# Side-chain replacements in a minibinder for a DUF4194 protein

The target is a DUF4194 domain-containing protein from Gammaproteobacteria.

Target sequence: MSVNWNRIAERQETFTVKDFQRAALRLIVDQVLYQSNAKQRVDYDLIAAYEKEFTEVLDLLGCNLDHNARERYVAAVPTQPDVSKIPLMHTLLALVLRKLYDHHMNRGSLNIGIAGISLSELETAFKESTGRDLPMKPQADLMVMLEAMKRWGIARPVKADNVGEVTWYVEILPGIQSLINERSLAMLKAHAEVLYEPDGSDREDTEGGEA

Starting minibinder: MSLSNLFAILEAIAKAPKHTESSLKAQWRKKFGEDGDENGDSYTFDEFLEIYRVVGKAFPGFSDEEIERRLSR

Structure prediction before any mutation:
């Protein structure tokens, strides 16, 4: 009712109804669109220009539109829980990537909002956080997991351009902040800290911090 | 695509006033595997506990021992 692509398209000459429809569909399907990605740039620019209208469309679908103008991305963030299962290992990888993103952000080692990490750093962090081995043998199993992260728009494998050699590393993308957002993490952290006192008391009413 | 939905569910469960393994199991059944409802598309409780432990270790920075102490109560 409130959004009318025909009326919007009539007010300007650059974009058609199909352009608006394509952008909305791609945002839902791809979940995150980056201006830095040539295949996504036109859709990002359109959504950013009509942010109010796309927010209303996504709201009808049970999603919040998260536009990060500084990092130049838009994300469709679902607000409705569902019972659909993500493979456990993919969930654990996404959590570890979010931890590593915070680590690099706090150290000031992001490059245009992107954290670059080695496969060795990822392997170490995954083992430390989950107690599980990251599947590295064969490396194709890791690449399947990283492709899932890429489809969500939160990370991707990248070939390093070294003299005479090719190595792989992982880029953690800033859209991970929208999908595993700081508000949700802060609530979980606060509740975990309240469960028990860290001073050896089985009390429920105080924070348990490590500092 | 349900990654952020998983965290919304974990957030709702974390709001419970008391977290023991049994209370988490009760909350889990309400969200993912209520008796007589659809299942097989949800994490098992053991998988959920694993996710819960990872969140507690990764973000508040609790040790494995501290997490197990909190859950064993």
């Amino acid at each position: 009712m409130s959004v009318n692509w025909n009326r919007i398209a009539e007010r300007q000459e650059t974009f058609t109804v199909k352009d608006f429809q394509r952008a909305a569909l791609r945002l839902i399907v791809d979940q995150v669109l980056y201006q830095s990605n040539a295949k996504q740039r036109v859709d990002y620019d359109l959504i950013a220009a009509y942010e109010k209208e796309f927010t209303e469309v996504l709201d009808l679908l049970g999603c919040n539109l998260d536009h990060n103008a500084r990092e130049r991305y838009v994300a469709a963030v679902p607000t409705q829980p569902d019972v659909s299962k993500i493979p456990l290992m993919h969930t654990l990888l996404a959590l570890v990537l979010r931890k590593l993103y915070d680590h690099h952000m706090n150290r000031g080692s992001l490059n245009i909002g992107i954290a670059g990490i080695s496969l060795s750093e990822l392997e170490t962090a995954f083992k430390e956080s989950t107690g599980r081995d990251l599947p590295m043998k064969p490396q194709a199993d890791l690449m399947v997991m990283l492709e899932a992260m890429k489809r969500w728009g939160i990370a991707r494998p990248v070939k390093a351009d070294n003299v005479g050699e090719v190595t792989w590393y992982v880029e953690i993308l800033p859209g991970i902040q929208s999908l595993i957002n700081e508000r949700s993490l802060a609530m979980l952290k606060a509740h975990a800290e309240v469960l028990y006192e860290p001073d050896g008391s089985d009390r429920e009413d105080t924070e348990g911090g490590e500092a | 695509m349900s990654l952020s939905n998983l965290f919304a569910i974990l957030e709702a469960i974390a709001k419970a006033p008391k977290h023991t393994e049994s209370s988490l199991k009760a909350q889990w059944r309400k969200k993912f595997g209520e008796d007589g409802d659809e299942n097989g598309d949800s994490y098992t409780f053991d998988e959920f506990l694993e996710i819960y432990r990872v969140v507690g270790k990764a973000f508040p920075g609790f040790s494995d021992e501290e997490i197990e102490r909190r859950l064993s109560r």

All structures and binding outcomes here are computational predictions, and none has been measured.

## 1. L6->F + E11->R

Predicted binding is weaker with L6->F + E11->R, so the starting sequence remains the template, the best design so far. In the binder's first helix, L6 rests against target T91, while E11 hydrogen-bonds to target S184. The variant cannot be placed reliably, leaving open whether the bulkier ring or the reversed charge is responsible.

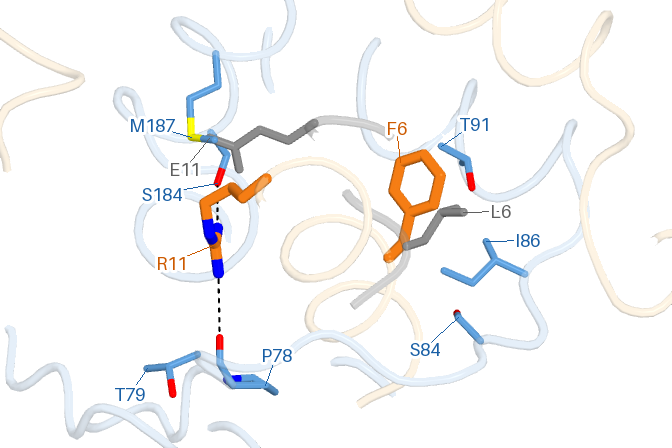
L6->F + E11->R near target T91, S184 and M187, with old side chains gray, new ones orange and target residues blue. In every panel, a dashed line is a polar contact in that particular model; some don't hold up in repeat predictions, and the text doesn't count them.

## 2. G40->P + A58->W

G40->P + A58->W is predicted to strengthen binding and becomes the template. In helix 3, tryptophan keeps alanine's contact with target K99 and also reaches L95 and L185, while the loop proline grazes target K85. The whole binder shifts, and its D41 loses a backbone hydrogen bond to K85. Neither replacement can be credited alone.

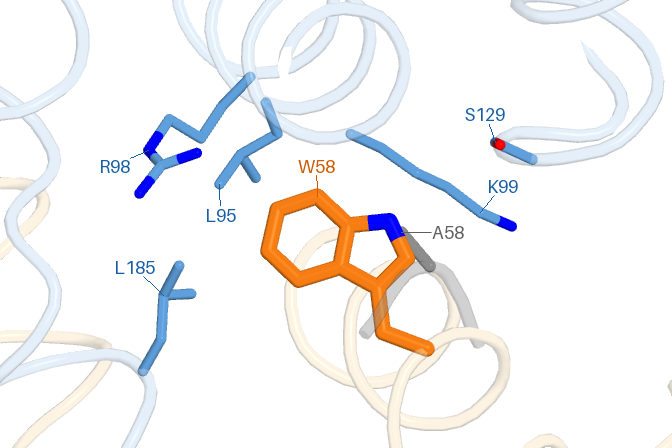
A58->W among target L95, R98, K99 and L185.

## 3. P17->R + R69->H

Computed binding goes down sharply with P17->R + R69->H, and both are dropped. The binder's loop residue P17 only brushes target H191 and L195, and R69 in helix 4 lies against target D199. Proline may hold the loop in a useful shape, but the variant yields no dependable complex to check.

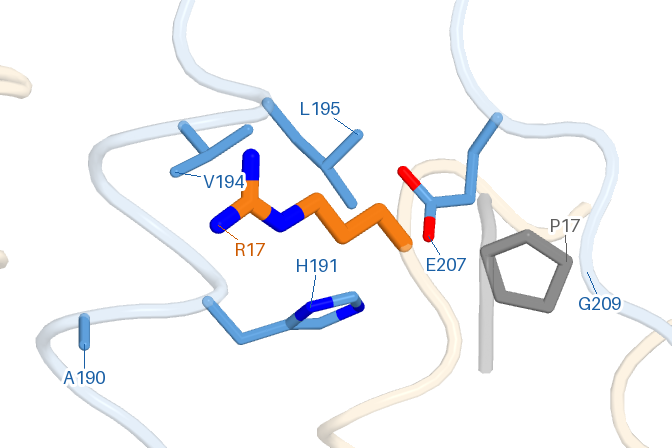
P17->R overlaid on the template's pose, near target H191 and L195.

## 4. R70->H

R70->H leaves predicted binding about the same, and the template stands. The arginine in helix 4 hydrogen-bonds to the backbone of target E197, whereas histidine finds no lasting partner. That bond may matter little, or gains elsewhere, including the restored bond between binder D41 and target K85, may offset it.

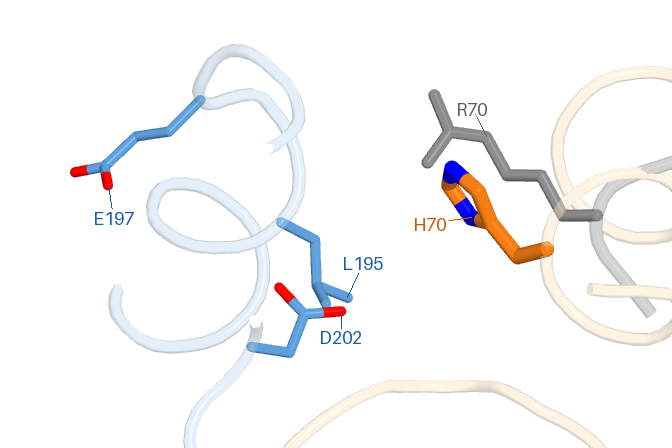
R70->H beside target L195, E197 and D202.

## 5. L6->I + F7->N

The design with L6->I + F7->N is predicted to bind better, and both replacements carry forward. Isoleucine keeps leucine's contacts with target T91, L95 and I180 and adds I86. Next door in helix 1, phenylalanine leaned on target S184, while asparagine hydrogen-bonds to the backbone of L179 and N181. A small amide plausibly suits exposed backbone, although the extra nonpolar contact could also contribute.

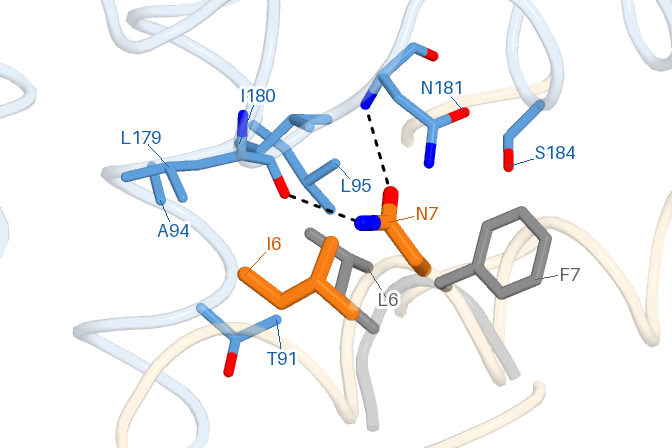
L6->I + F7->N with target T91, L95, L179, I180 and N181.

## 6. L10->I + F59->D

With L10->I + F59->D, predicted binding is far weaker, so the template is kept. Binder L10 sits against target L95, S184 and L188, and binder F59 against L188, K189 and A192. No trustworthy arrangement emerges for the variant. Putting a charge on this largely nonpolar surface is probably costly, though isoleucine's branching may also fit poorly.

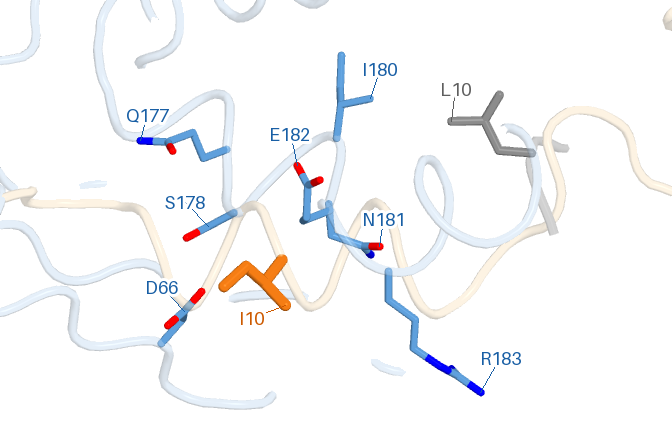
L10->I superimposed on the template's pose, with target I180, N181 and R183.

## 7. I51->Y

I51->Y is predicted to weaken binding greatly and is set aside. This isoleucine in helix 3 nestles against target L88 and T91. With tyrosine there, the binder has no convincing placement, which suggests that the space is too tight for a large ring with a polar tip.

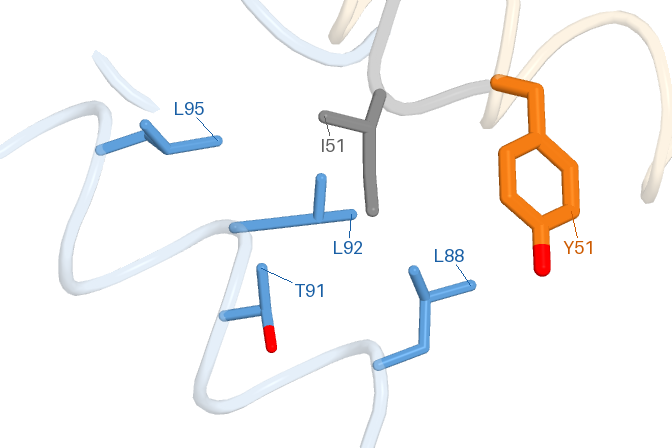
I51->Y laid onto the template's pose, facing target L88, T91, L92 and L95.

## 8. G61->F

Computed binding falls steeply with G61->F, so glycine stays. The loop glycine makes only glancing contact with target Y196, too little to explain the loss, and the variant's position is uncertain. Glycine can adopt backbone angles that strain other residues, and the turn after helix 3 may need that freedom.

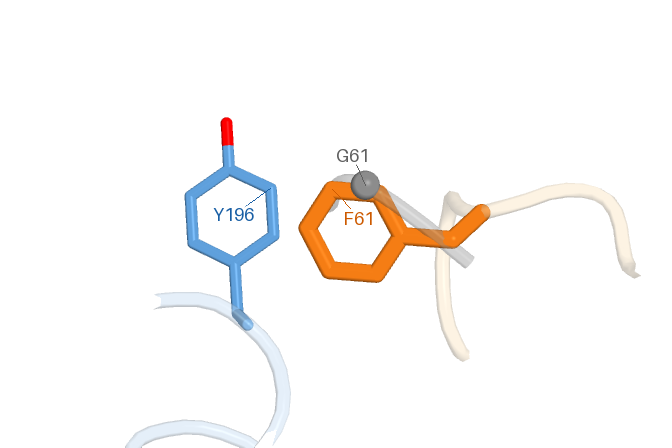
G61->F overlaid on the template's pose, beside target Y196.

## 9. E47->D + R73->M

E47->D + R73->M makes little difference to predicted binding and is not retained. The shorter aspartate still touches target L88 but loses glutamate's salt bridge to K85, and binder Y43 loses its hydrogen bond to the backbone of target I86. Neither residue at position 73 steadily engages the target. The salt bridge appears dispensable here.

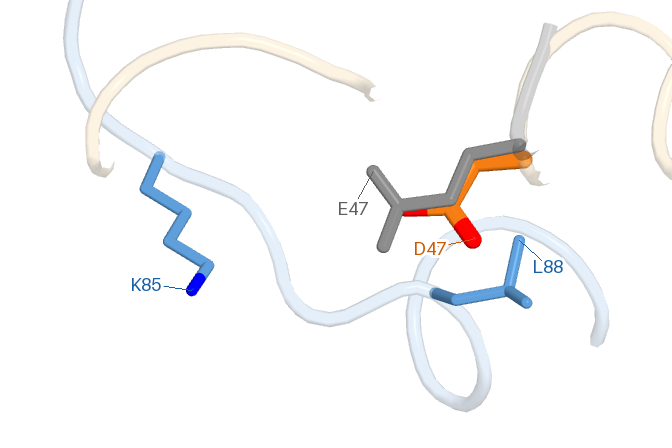
E47->D next to target K85 and L88.

## 10. A8->K + A16->G

The design carrying A8->K + A16->G is predicted to bind much worse, leaving the template unchanged. Lysine gives up alanine's contact with target P81, and binder N5 loses its hydrogen bond to the backbone of target S84. Glycine preserves position 16's backbone bond to target H191. A looser seat for helix 1 or a floppier loop could be responsible.

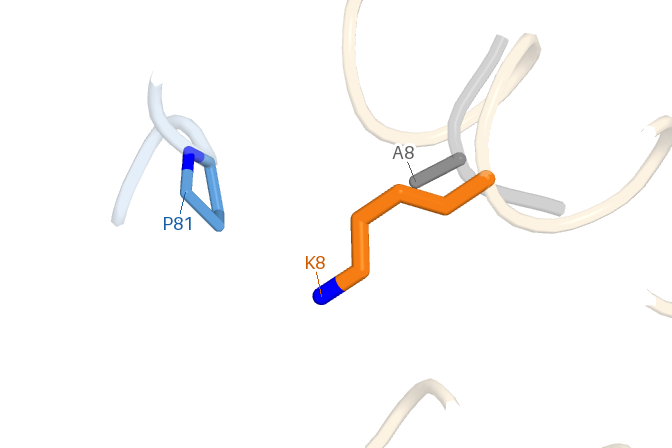
A8->K near target P81.

## 11. W58->A

Predicted binding is stronger with W58->A, which restores the starting residue and gives the next template. Alanine keeps the contact with target K99 but gives up L95 and L185. Elsewhere, binder S42, Y43 and V54 gain contacts with target K85, L88 and L92, respectively, so removing bulk may let the neighbors settle. This hints that P40 drove the gain in design 2, although the surrounding sequence has since changed.

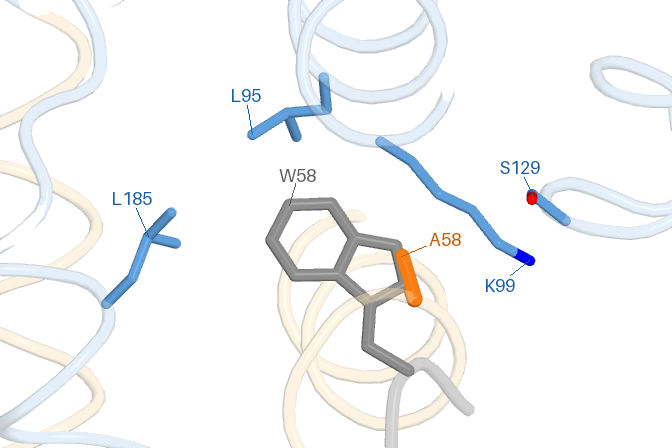
W58->A among target L95, K99, S129 and L185.

## 12. I51->E + R70->K

I51->E + R70->K sends computed binding far down, and neither is kept. The variant lacks a reliable bound structure. Binder R70 only skims target H191 and A192 and has already tolerated histidine, so suspicion falls on position 51, where glutamate would press a charge against target L88 and T91.

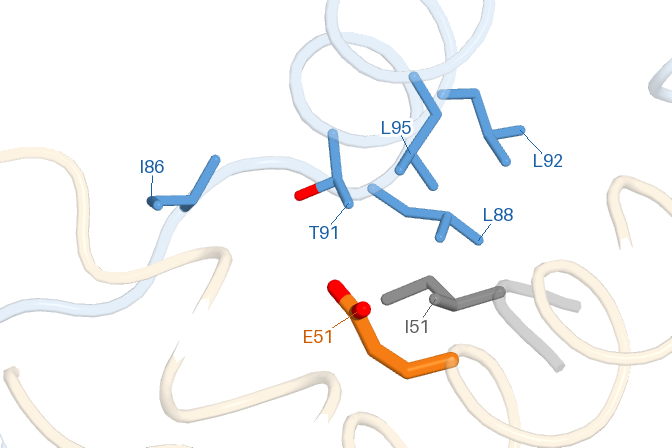
I51->E with target I86, L88, T91, L92 and L95.

## 13. L10->M + A58->L

Predicted binding holds roughly steady with L10->M + A58->L, so the template stays. Methionine extends position 10's reach from target S184 to I180, L185 and L188. Leucine at 58 adds target L95, V96 and S129, plus a backbone hydrogen bond to K99. Binder S42, Y43 and P60 lose contacts, however, which may cancel the benefit.

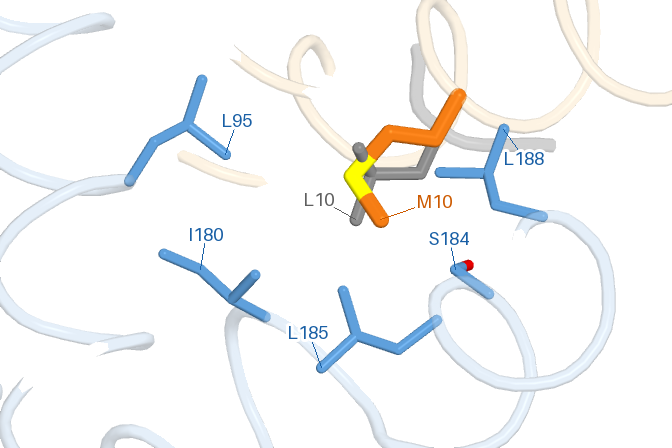
L10->M among target L95, I180, S184, L185 and L188.

## 14. K31->L + F32->Y

Computed binding goes up with K31->L + F32->Y, and the pair joins the template. Neither original residue in helix 2 had a steady target contact. Tyrosine now lies against target V83 and hydrogen-bonds to its backbone, while leucine just reaches the same valine. Binder M1 and S2 gain contacts too. The added hydroxyl is an appealing explanation, but it is not tested alone.

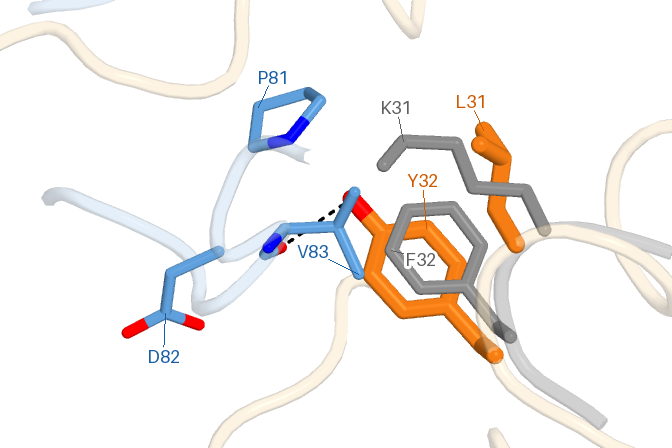
K31->L + F32->Y beside target P81, D82 and V83.

## 15. A14->D

A14->D is predicted to bind about as well as the template and is not adopted. Aspartate in helix 1 keeps the contact with target M187 and the backbone bond to H191, and adds a side-chain bond to that histidine. Lost contact with target L188, along with losses at the binder's N-terminus, may balance the gain.

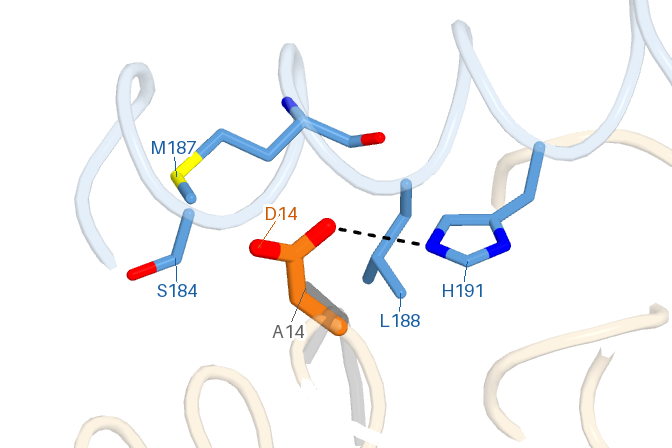
A14->D near target M187, L188 and H191.

## 16. V54->Y + F59->E

V54->Y + F59->E is predicted to weaken binding severely and is discarded. Tyrosine keeps most of valine's partners, trading target L92 for V96 and bonding to the backbone of L95. Phenylalanine covered target L95, R98, K99 and L185, whereas glutamate scarcely reaches L185 and K189. As in design 6, an acid at 59 is the likely problem, though neither design isolates it.

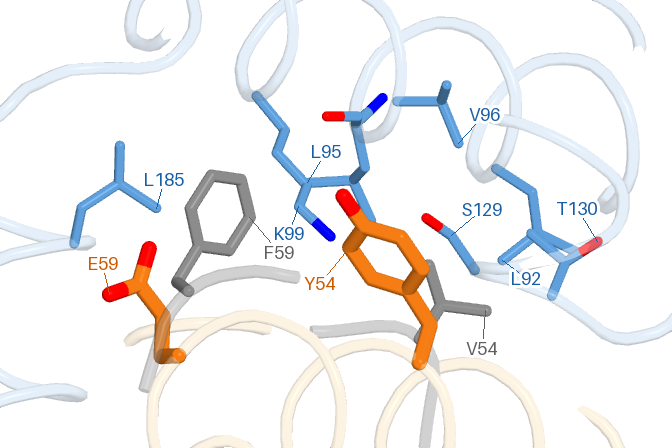
V54->Y + F59->E with target L92, L95, V96, K99 and L185.

## 17. F62->M

With F62->M, computed binding is essentially unchanged, and the template is retained. The loop phenylalanine rests on target A192, while methionine lightly touches Y196. Binder E11 gains a hydrogen bond to target S184 as binder M1 and S2 lose contacts. A ring seems optional here.

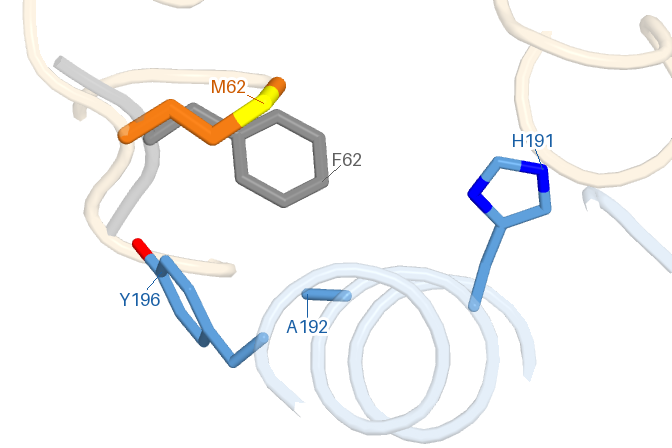
F62->M near target H191, A192 and Y196.

## What this target wants

Design 14 ranks highest in the series and is predicted to bind far better than the start, with a confidently modelled interface. It carries L6->I + F7->N + K31->L + F32->Y + G40->P.

Final sequence: MSLSNINAILEAIAKAPKHTESSLKAQWRKLYGEDGDENPDSYTFDEFLEIYRVVGKAFPGFSDEEIERRLSR

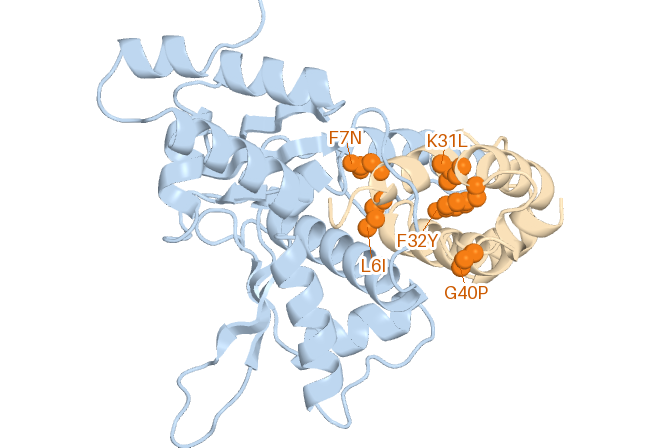
The final complex, with the target pale blue, the binder pale orange and side chains that differ from the start as orange spheres.

The predictions favor a nonpolar face on binder helix 3. That means a compact aliphatic residue at 51 against target L88 and T91, with V54, V55 and an aromatic F59 around target L95. At binder position 58, alanine outranks tryptophan, and leucine appears tolerable.

In helix 1, they favor aliphatic side chains at 6 and 10, near target I180 and S184. They also favor designs whose polar side chains reach the target's backbone: binder N7 to L179 and N181, binder Y32 to V83, and the unvaried Y43 to I86.

The predictions argue against tyrosine at 51 and phenylalanine in place of G61. Paired replacements also caution against acids at 51 or 59, and against the combinations tried at 6 and 11, 8 and 16, and 17 and 69. Binder positions 47, 62, 70 and 73 look more forgiving. Extra contacts from a bigger side chain do not ensure stronger predicted binding, so check what the rest of the interface gives up.